The binder covers a patch of strands, edged by loops and a little helix, on a pyridoxamine 5'-phosphate oxidase N-terminal domain-containing protein from Candidatus Wolfebacteria. This surface mixes hydrophobic, polar and charged side chains. The binder, a minibinder of 86 residues, meets it mainly with its third and fourth helices. All structures and binding outcomes here are computed rather than measured.

Target sequence: MNLTEKQKELLNRRKVVALATASKDADPQVTFVEINLVEDDDLVFTDNQMTTARNNILENGKVVLMAFEQDYGYCLKLFGTAQYHTGGERFEYVKHLADNEGFSPRAAVVITIEHVIEFS

Starting design: SKELLQRIKERVLGLGYLNDNVKKSVVIVVDGFKQGLIRKEIFDILKENAEDLNLNDNDDINTRLLQVIALMREMRPEVEEEIRAQ

Backbone model:
Amino acid sequence: MNLTEKQKELLNRRKVVALATASKDADPQVTFVEINLVEDDDLVFTDNQMTTARNNILENGKVVLMAFEQDYGYCLKLFGTAQYHTGGERFEYVKHLADNEGFSPRAAVVITIEHVIEFS
Amino acid sequence: SKELLQRIKERVLGLGYLNDNVKKSVVIVVDGFKQGLIRKEIFDILKENAEDLNLNDNDDINTRLLQVIALMREMRPEVEEEIRAQ
């Protein structure tokens, strides 16, 4: 599913977003992540130090991301499937990001966007 | 620049809703950037101070780092405008 230009603009500006994951037993976890790349139908962030979220993604890729304007006047929820890339183009991309210097990135996490809810 | 970062620090610390642990985190993060530290080095300093900052694990430390970076981004445009006006 393709993001609109407005949605991409928000995500490129409000890069630090909430990530929700869950285990197979529906034990939820929420943490903040930083979006490293916004494409038309997917997003990329880096696993440097994730713990529970990593385990949930490896077990099942179901995720929700939430971003919003600082004034809460535009909110975006992105539902998708996360893929954990330990090699390939997306992994090479995050590995060479200046913001990841000194970290040993374990993976690029690629979210394929399946459903979007927005409200204002 | 160090001037930009110092003004951003002052603006973020001036927010009336930040608790003391977040304010301490702002000082650590911004001062780290002013010294030329990279994010990993700042993360490690937050980790060394995690008990004092009430951060329970790496996930909390990462969240705090990203929260401070997000606050800095929010203040940056206004601070840049002020510098240009001088």
């Amino acid at each position: 599913m393709n993001l609109t230009e407005k949605q991409k603009e928000l995500l490129n500006r409000r890069k630090v977003v909430a990530l929700a994951t869950a285990s197979k037993d529906a034990d939820p976890q929420v943490t903040f992540v930083e979006i490293n790349l916004v494409e038309d139908d997917d997003l990329v962030f880096t696993d440097n130090q994730m713990t529970t979220a990593r385990n949930n993604i490896l077990e099942n890729g179901k995720v929700v991301l939430m971003a919003f304007e600082q004034d809460y006047g535009y909110c975006l929820k992105l539902f998708g499937t996360a893929q954990y890339h330990t090699g390939g183009e997306r992994f090479e991309y995050v590995k060479h990001l200046a913001d990841n210097e000194g970290f040993s990135p374990r993976a690029a996490v690629v979210i394929t966007i399946e459903h979007v809810i927005e409200f204002s | 620049s160090k001037e930009l970062l110092q003004r951003i620090k002052e603006r973020v610390l001036g927010l009336g809703y930040l608790n003391d642990n977040v304010k301490k985190s702002v000082v650590i993060v911004v001062d780290g950037f002013k010294q030329g530290l990279i994010r990993k080095e700042i993360f490690d300093i937050l980790k060394e101070n995690a008990e004092d900052l009430n951060l329970n694990d790496n996930d909390d430390i990462n969240t705090r780092l990203l929260q401070v970076i997000a606050l800095m981004r929010e203040m940056r445009p206004e601070v840049e405008e002020e510098i240009r006006a001088q």

## Step 1: K40W

Computed against the starting design, K40W is strongly negative for binding. The binder's Lys40, in helix 3, lies against Gly102 and Phe103 in a target loop. With tryptophan there, no reliable placement of the binder emerges. The bulky indole may not fit where a slender, flexible chain does. Lys40 stays.

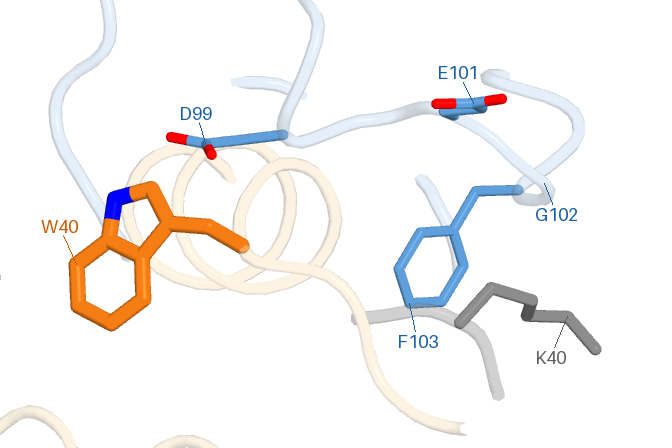
K40W laid onto the earlier design's pose, with the old side chain gray, the new one orange, and the target's Asp99, Glu101, Gly102 and Phe103 blue. These views use one predicted model apiece and draw its polar contacts as dashes; some don't hold up in repeat predictions, and the text doesn't count them.

## Step 2: L66M

If L66M is made, binding is likely to be much poorer than for the best design so far, still the starting one. The binder's Leu66, in helix 4, rests on the target's strand residues Val16, Phe32, Val33 and Glu34. Methionine loses Phe32 and Val33, suggesting that an unbranched chain fills this spot less well. New hydrogen bonds from the binder's Asp59 and Thr63 do not appear to compensate.

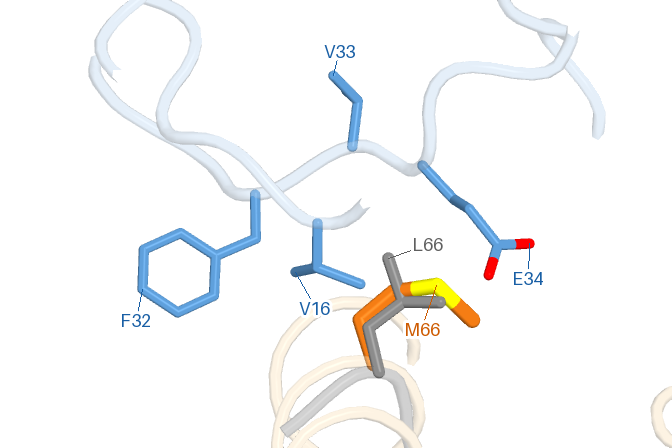
L66M with the target's Val16, Phe32, Val33 and Glu34.

## Step 3: I38T

I38T versus the best design so far: predicted binding is about equivalent. The binder's Ile38, in the loop before helix 3, leans on the target's Glu101. The smaller, more polar threonine does the same, so this contact seems not to need a large hydrophobic group. The substitution is not carried forward.

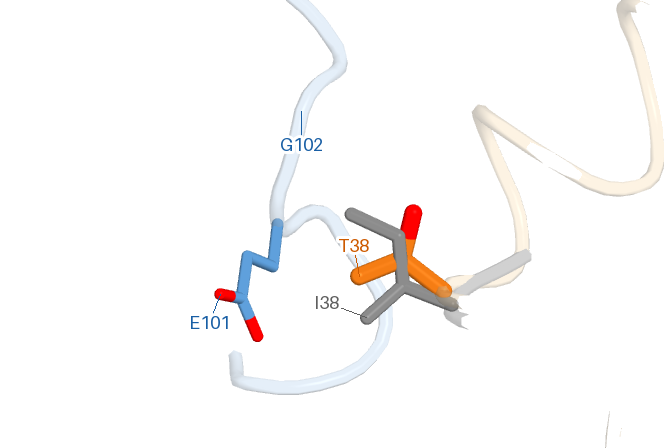
I38T beside the target's Glu101 and Gly102.

## Step 4: E74A

Introducing E74A into the binder sharply lowers its predicted affinity. The binder's Glu74, in helix 4, forms a salt bridge with the target's Arg14 and touches its Gln70. Alanine has no charge to offer the arginine, and the modelled complex becomes too uncertain to read. The salt bridge probably helps fix this end of the helix in place.

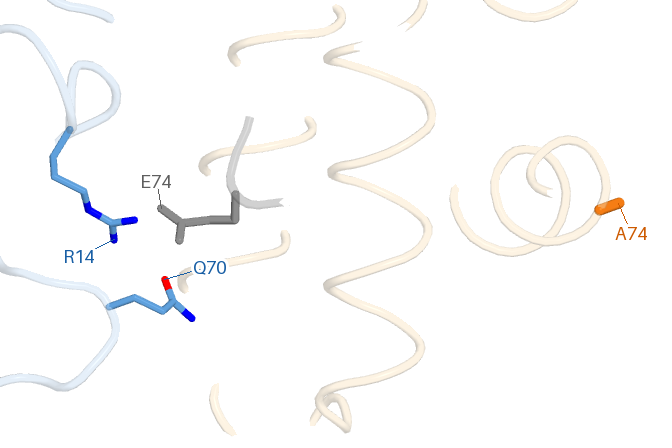
E74A laid onto the earlier design's pose, near the target's Arg14 and Gln70.

## Step 5: K40I

What K40I does, in the model, is greatly reduce binding. The binder's lysine lies along the target's Gly102 and Phe103, whereas the isoleucine variant finds no dependable position on the target. Isoleucine is much smaller than tryptophan, so bulk alone is an unlikely explanation. Both substitutions remove a positive charge and a long, flexible chain.

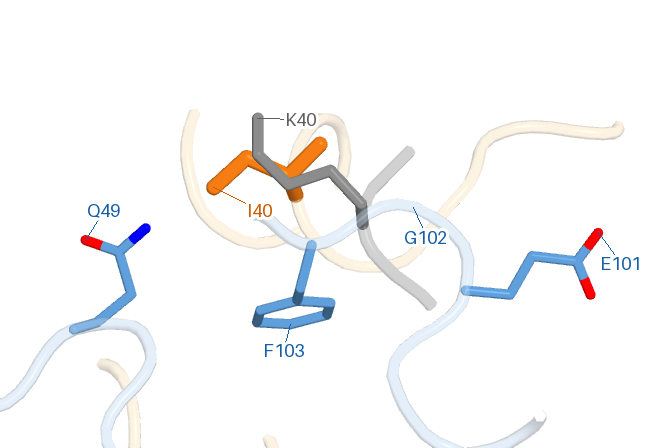
K40I with the target's Gln49, Glu101, Gly102 and Phe103.

## Step 6: F43P

With F43P in place, the binder is predicted to fall far short of the best design so far. Its Phe43, in helix 3, sits against the target's Gln49 and Phe103, and the variant has no trustworthy bound arrangement. Proline removes the aromatic ring and also the backbone NH that a helix relies on, so lost packing and a distorted helix are both plausible causes.

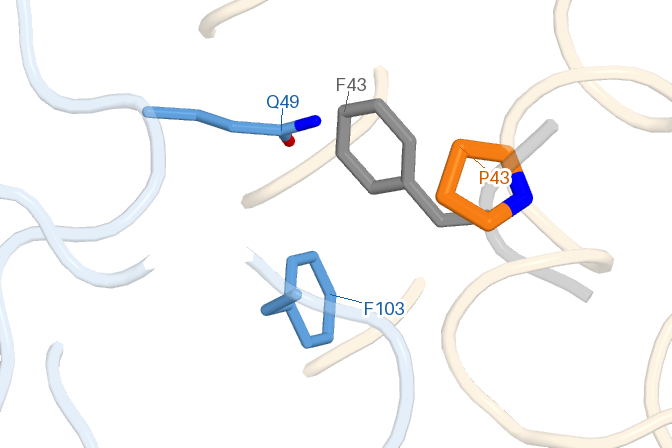
F43P near the target's Gln49 and Phe103.

## Step 7: R39V

The computed effect of R39V is strongly negative for binding relative to the best design so far. The binder's Arg39, in helix 3, forms salt bridges with the target's Glu34 and Asp99, linking a strand to a helix. Valine is short and uncharged, and with it the model cannot place the binder reliably. These acidic residues seem to call for a long, positive partner.

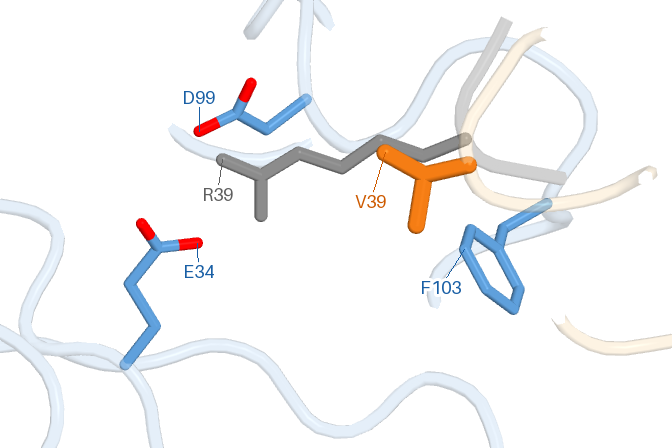
R39V with the target's Glu34, Asp99 and Phe103.

## Step 8: I38K

If I38K is made, binding is likely to be comparable to that of the best design so far. Lysine keeps the isoleucine's contact with the target's Glu101 and adds a salt bridge to it, while the binder's Arg73 comes to rest against the target's Lys15. The new charge pair may gain little because water competes for both partners. Ile38 is retained.

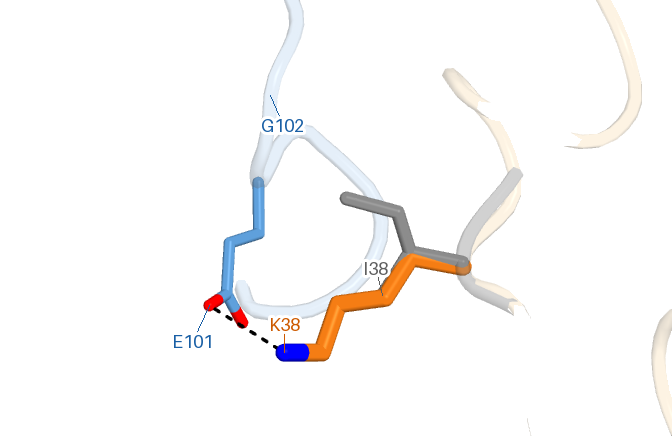
I38K beside the target's Glu101 and Gly102.

## Step 9: K40N

K40N versus the best design so far: much weaker predicted binding. Asparagine preserves the lysine's contacts with the target's Gly102 and Phe103 and even adds a hydrogen bond to the Gly102 backbone, so the contacts do not explain the loss. Like tryptophan and isoleucine, it lacks a positive charge, which could matter near the target's acidic Asp99 and Glu101.

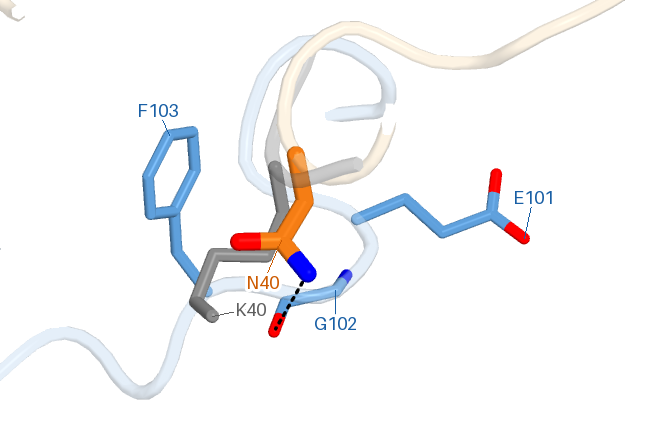
K40N with the target's Glu101, Gly102 and Phe103.

## Step 10: L66K

Introducing L66K lowers the binder's expected affinity. Like methionine, lysine reaches the target's Val16 and Glu34 but gives up the leucine's contacts with Phe32 and Val33, again pointing to poorer packing. The drop is smaller than with methionine, perhaps because the target's Glu34 favors a nearby positive charge, though no salt bridge is seen. Leu66 stays.

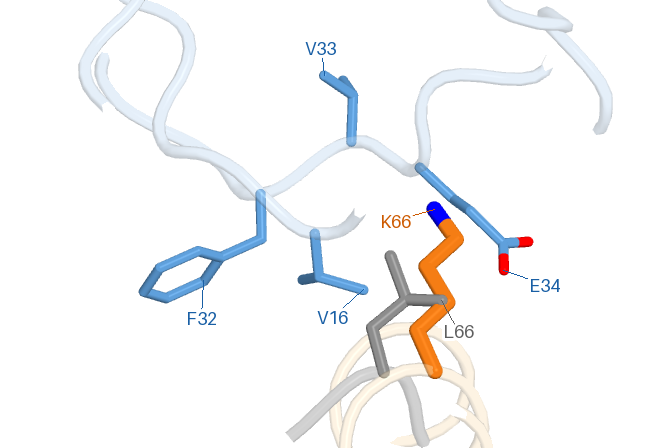
L66K with the target's Val16, Phe32, Val33 and Glu34.

## Step 11: E74D

What E74D does is boost predicted binding. Aspartate keeps both the glutamate's salt bridge to the target's Arg14 and its contact with the target's Gln70, so the contacts alone do not account for the gain. A shorter acid may hold the charge pair with less flexibility to lose. Read alongside E74A, this suggests that the negative charge matters here. The variant becomes the best design so far.

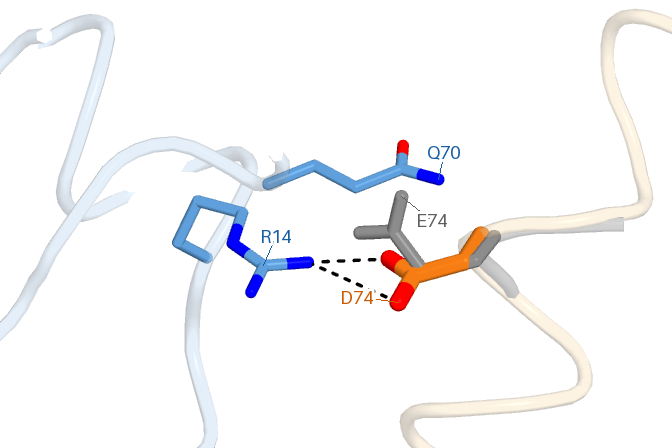
E74D facing the target's Arg14 and Gln70.

## Step 12: I38L

With I38L in place, the binder appears in the model to match the best design so far, which now carries Asp74. Leucine touches the target's Glu101 just as isoleucine does. Moving the side chain's branch point seems to matter little in this binder loop, and the substitution is set aside.

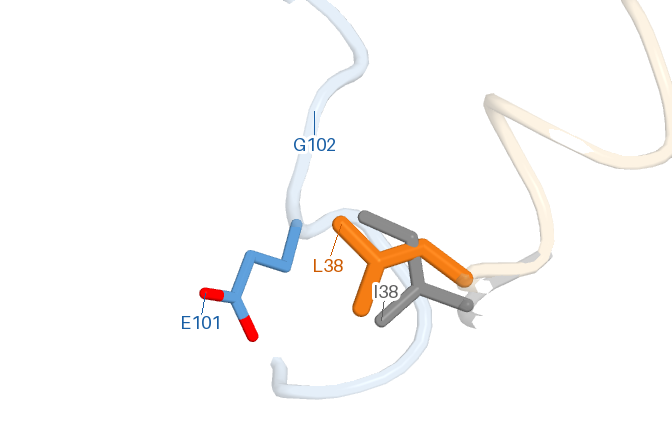
I38L beside the target's Glu101 and Gly102.

## Step 13: N62Q

Computed against the best design so far, N62Q is strongly positive for binding. The binder's Asn62, in helix 4, only grazes the target's Phe32. Glutamine, longer by a methylene, hydrogen-bonds to the Phe32 backbone and lies against the target's Met50.

Its neighbors gain too: the binder's Asn58 settles against the target's Gln49 and Thr51, and the binder's Asp59 hydrogen-bonds to the target's Gln29. The extra reach probably lets the amide meet the strand and seats this part of the helix more snugly. N62Q joins E74D in the best design so far.

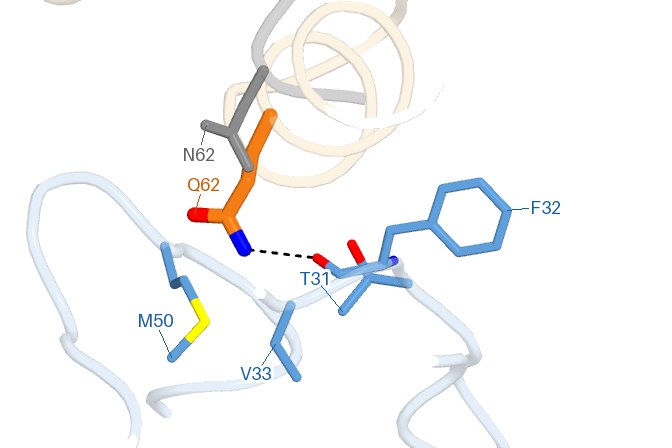
N62Q with the target's Thr31, Phe32, Val33 and Met50.

## Step 14: D59I

If D59I is made, binding is likely to be poorer than for the best design so far. The binder's Asp59, in helix 4, hydrogen-bonds to the target's Gln29 and Thr51, to the backbone of Thr51, Thr52 and Ala53, and through its own backbone to Thr31. A carboxylate suits such a site, since exposed backbone NH groups at the start of a helix welcome negative charge.

Isoleucine replaces this network with simple packing against the target's Gln49, Met50 and Thr51, and the binder's Gln62 loses its bond to the Phe32 backbone. The trade appears unfavorable, and Asp59 stays.

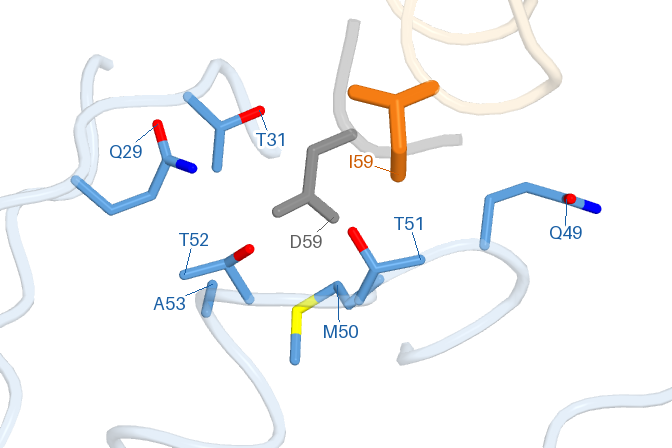
D59I among the target's Gln29, Thr31, Gln49, Met50, Thr51, Thr52 and Ala53.

## Step 15: T63I

T63I versus the best design so far: far weaker in the prediction. The binder's Thr63, in helix 4, rests on the target's Phe32 and hydrogen-bonds to both Thr31 and the Phe32 backbone. Isoleucine still touches those residues but has no hydroxyl, and the bonds disappear. The binder's Asp59 also rearranges, losing its bond to the target's Gln29. A small polar group seems to suit this strand better than added hydrophobic bulk.

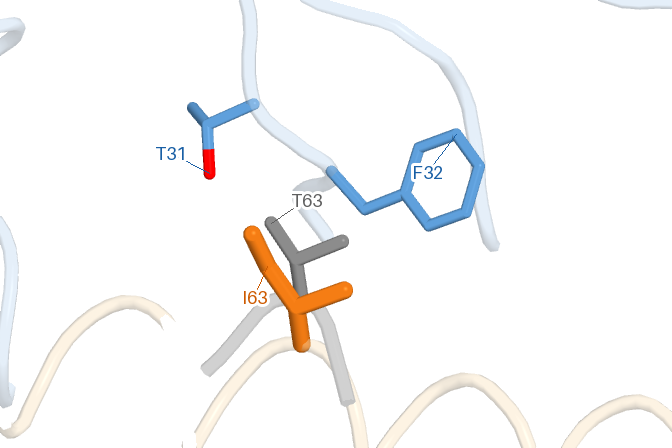
T63I against the target's Thr31 and Phe32.

## Step 16: L66F

Introducing L66F substantially lowers modelled affinity. Phenylalanine keeps the leucine's contacts with the target's Val16, Phe32, Val33 and Glu34, so touching the same residues is not enough. Farther along helix 4, the binder's Asn58 loses contact with the target's Thr51, and its Asp59 loses the bond to the target's Ala53 backbone. The larger ring may nudge the helix out of position. Together with methionine and lysine, this points to a site that favors leucine's particular shape.

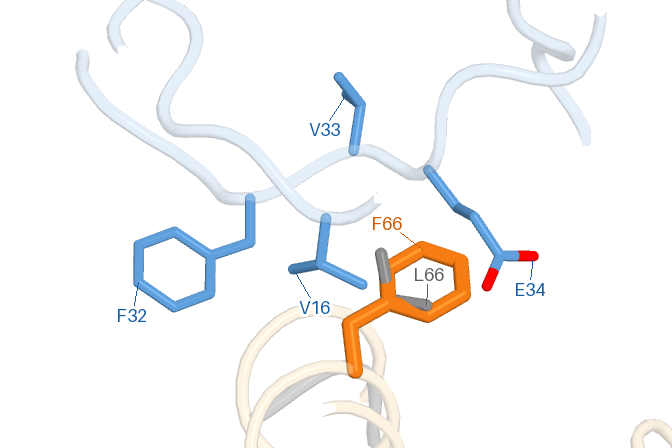
L66F with the target's Val16, Phe32, Val33 and Glu34.

## Step 17: I38Q

What I38Q does, by prediction, is markedly reduce binding. Glutamine touches the target's Glu101 as isoleucine does. Elsewhere, the binder's Asp59 loses its hydrogen bond to the target's Gln29, and the binder's Arg73 moves against the target's Lys15. Since threonine, lysine and leucine are tolerated in earlier designs, neither polarity nor length is an obvious cause, and the local contacts leave this result unexplained.

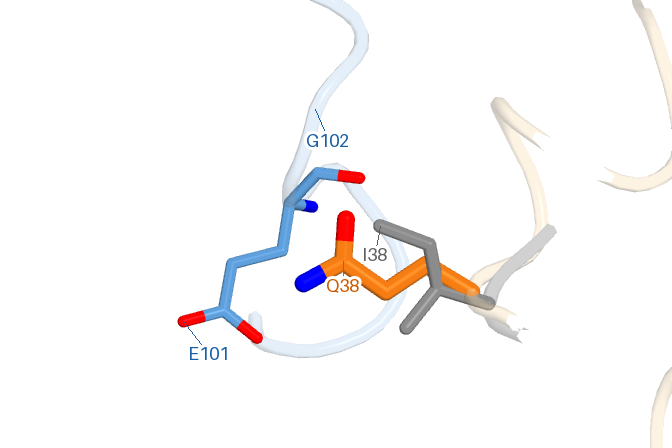
I38Q beside the target's Glu101 and Gly102.

## Step 18: K40P

With K40P in place, the binder is expected to underperform the best design so far by a wide margin. Where lysine lies against the target's Gly102 and Phe103, proline yields no credible bound structure. It may strain helix 3, but it also lacks the charge and reach missing from every other replacement tried here. Lys40 stays.

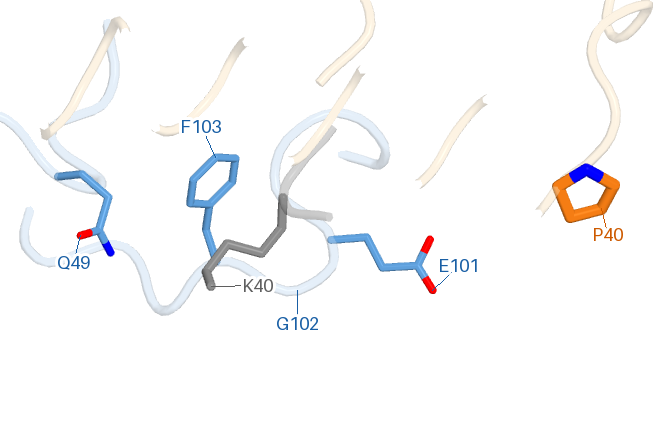
K40P laid onto the earlier design's pose, near the target's Gln49, Glu101, Gly102 and Phe103.

## The resulting design

The best design overall carries N62Q+E74D. It is predicted to bind far better than the starting design, and its interface is modelled with confidence.

Final sequence: SKELLQRIKERVLGLGYLNDNVKKSVVIVVDGFKQGLIRKEIFDILKENAEDLNLNDNDDIQTRLLQVIALMRDMRPEVEEEIRAQ

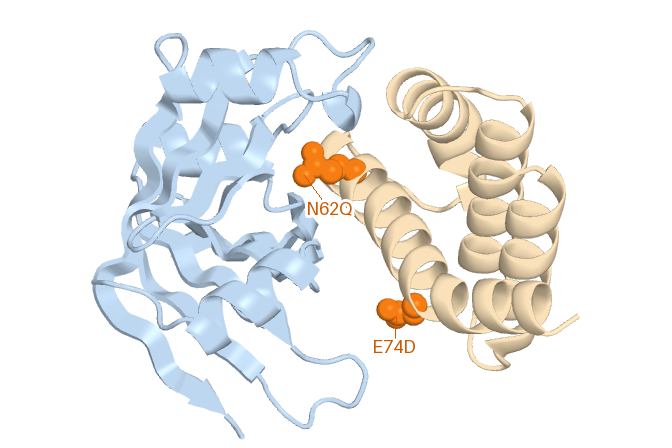
The whole final complex, with the target pale blue, the binder pale orange, and the side chains that differ from the start as orange spheres.

## What this target wants

Along the binder's helix 4, the predictions favor polar side chains that reach the target's backbone: aspartate at 59 for the stretch from Thr51 to Ala53, and glutamine at 62 and threonine at 63 for Phe32. Leucine is preferred at binder position 66, over the target's Val16, Phe32 and Val33. Position 74 favors an acid facing the target's Arg14, with aspartate ahead of glutamate.

In the binder's helix 3, the predictions favor keeping Arg39 for the target's Glu34 and Asp99, Lys40 along its Gly102 and Phe103, and Phe43 against its Gln49 and Phe103, although positions 39 and 43 are each tested with only a single drastic substitution. Binder position 38 accepts several side chains without gain, but not glutamine.

The predictions argue against removing the charges at binder positions 39, 40 and 74, placing proline at 40 or 43, exchanging the hydrogen-bonding groups at 59 and 63 for hydrophobic ones, and putting an unbranched or aromatic side chain at 66. The changes they reward are small ones, keeping a side chain's functional group and adjusting its reach by a single methylene.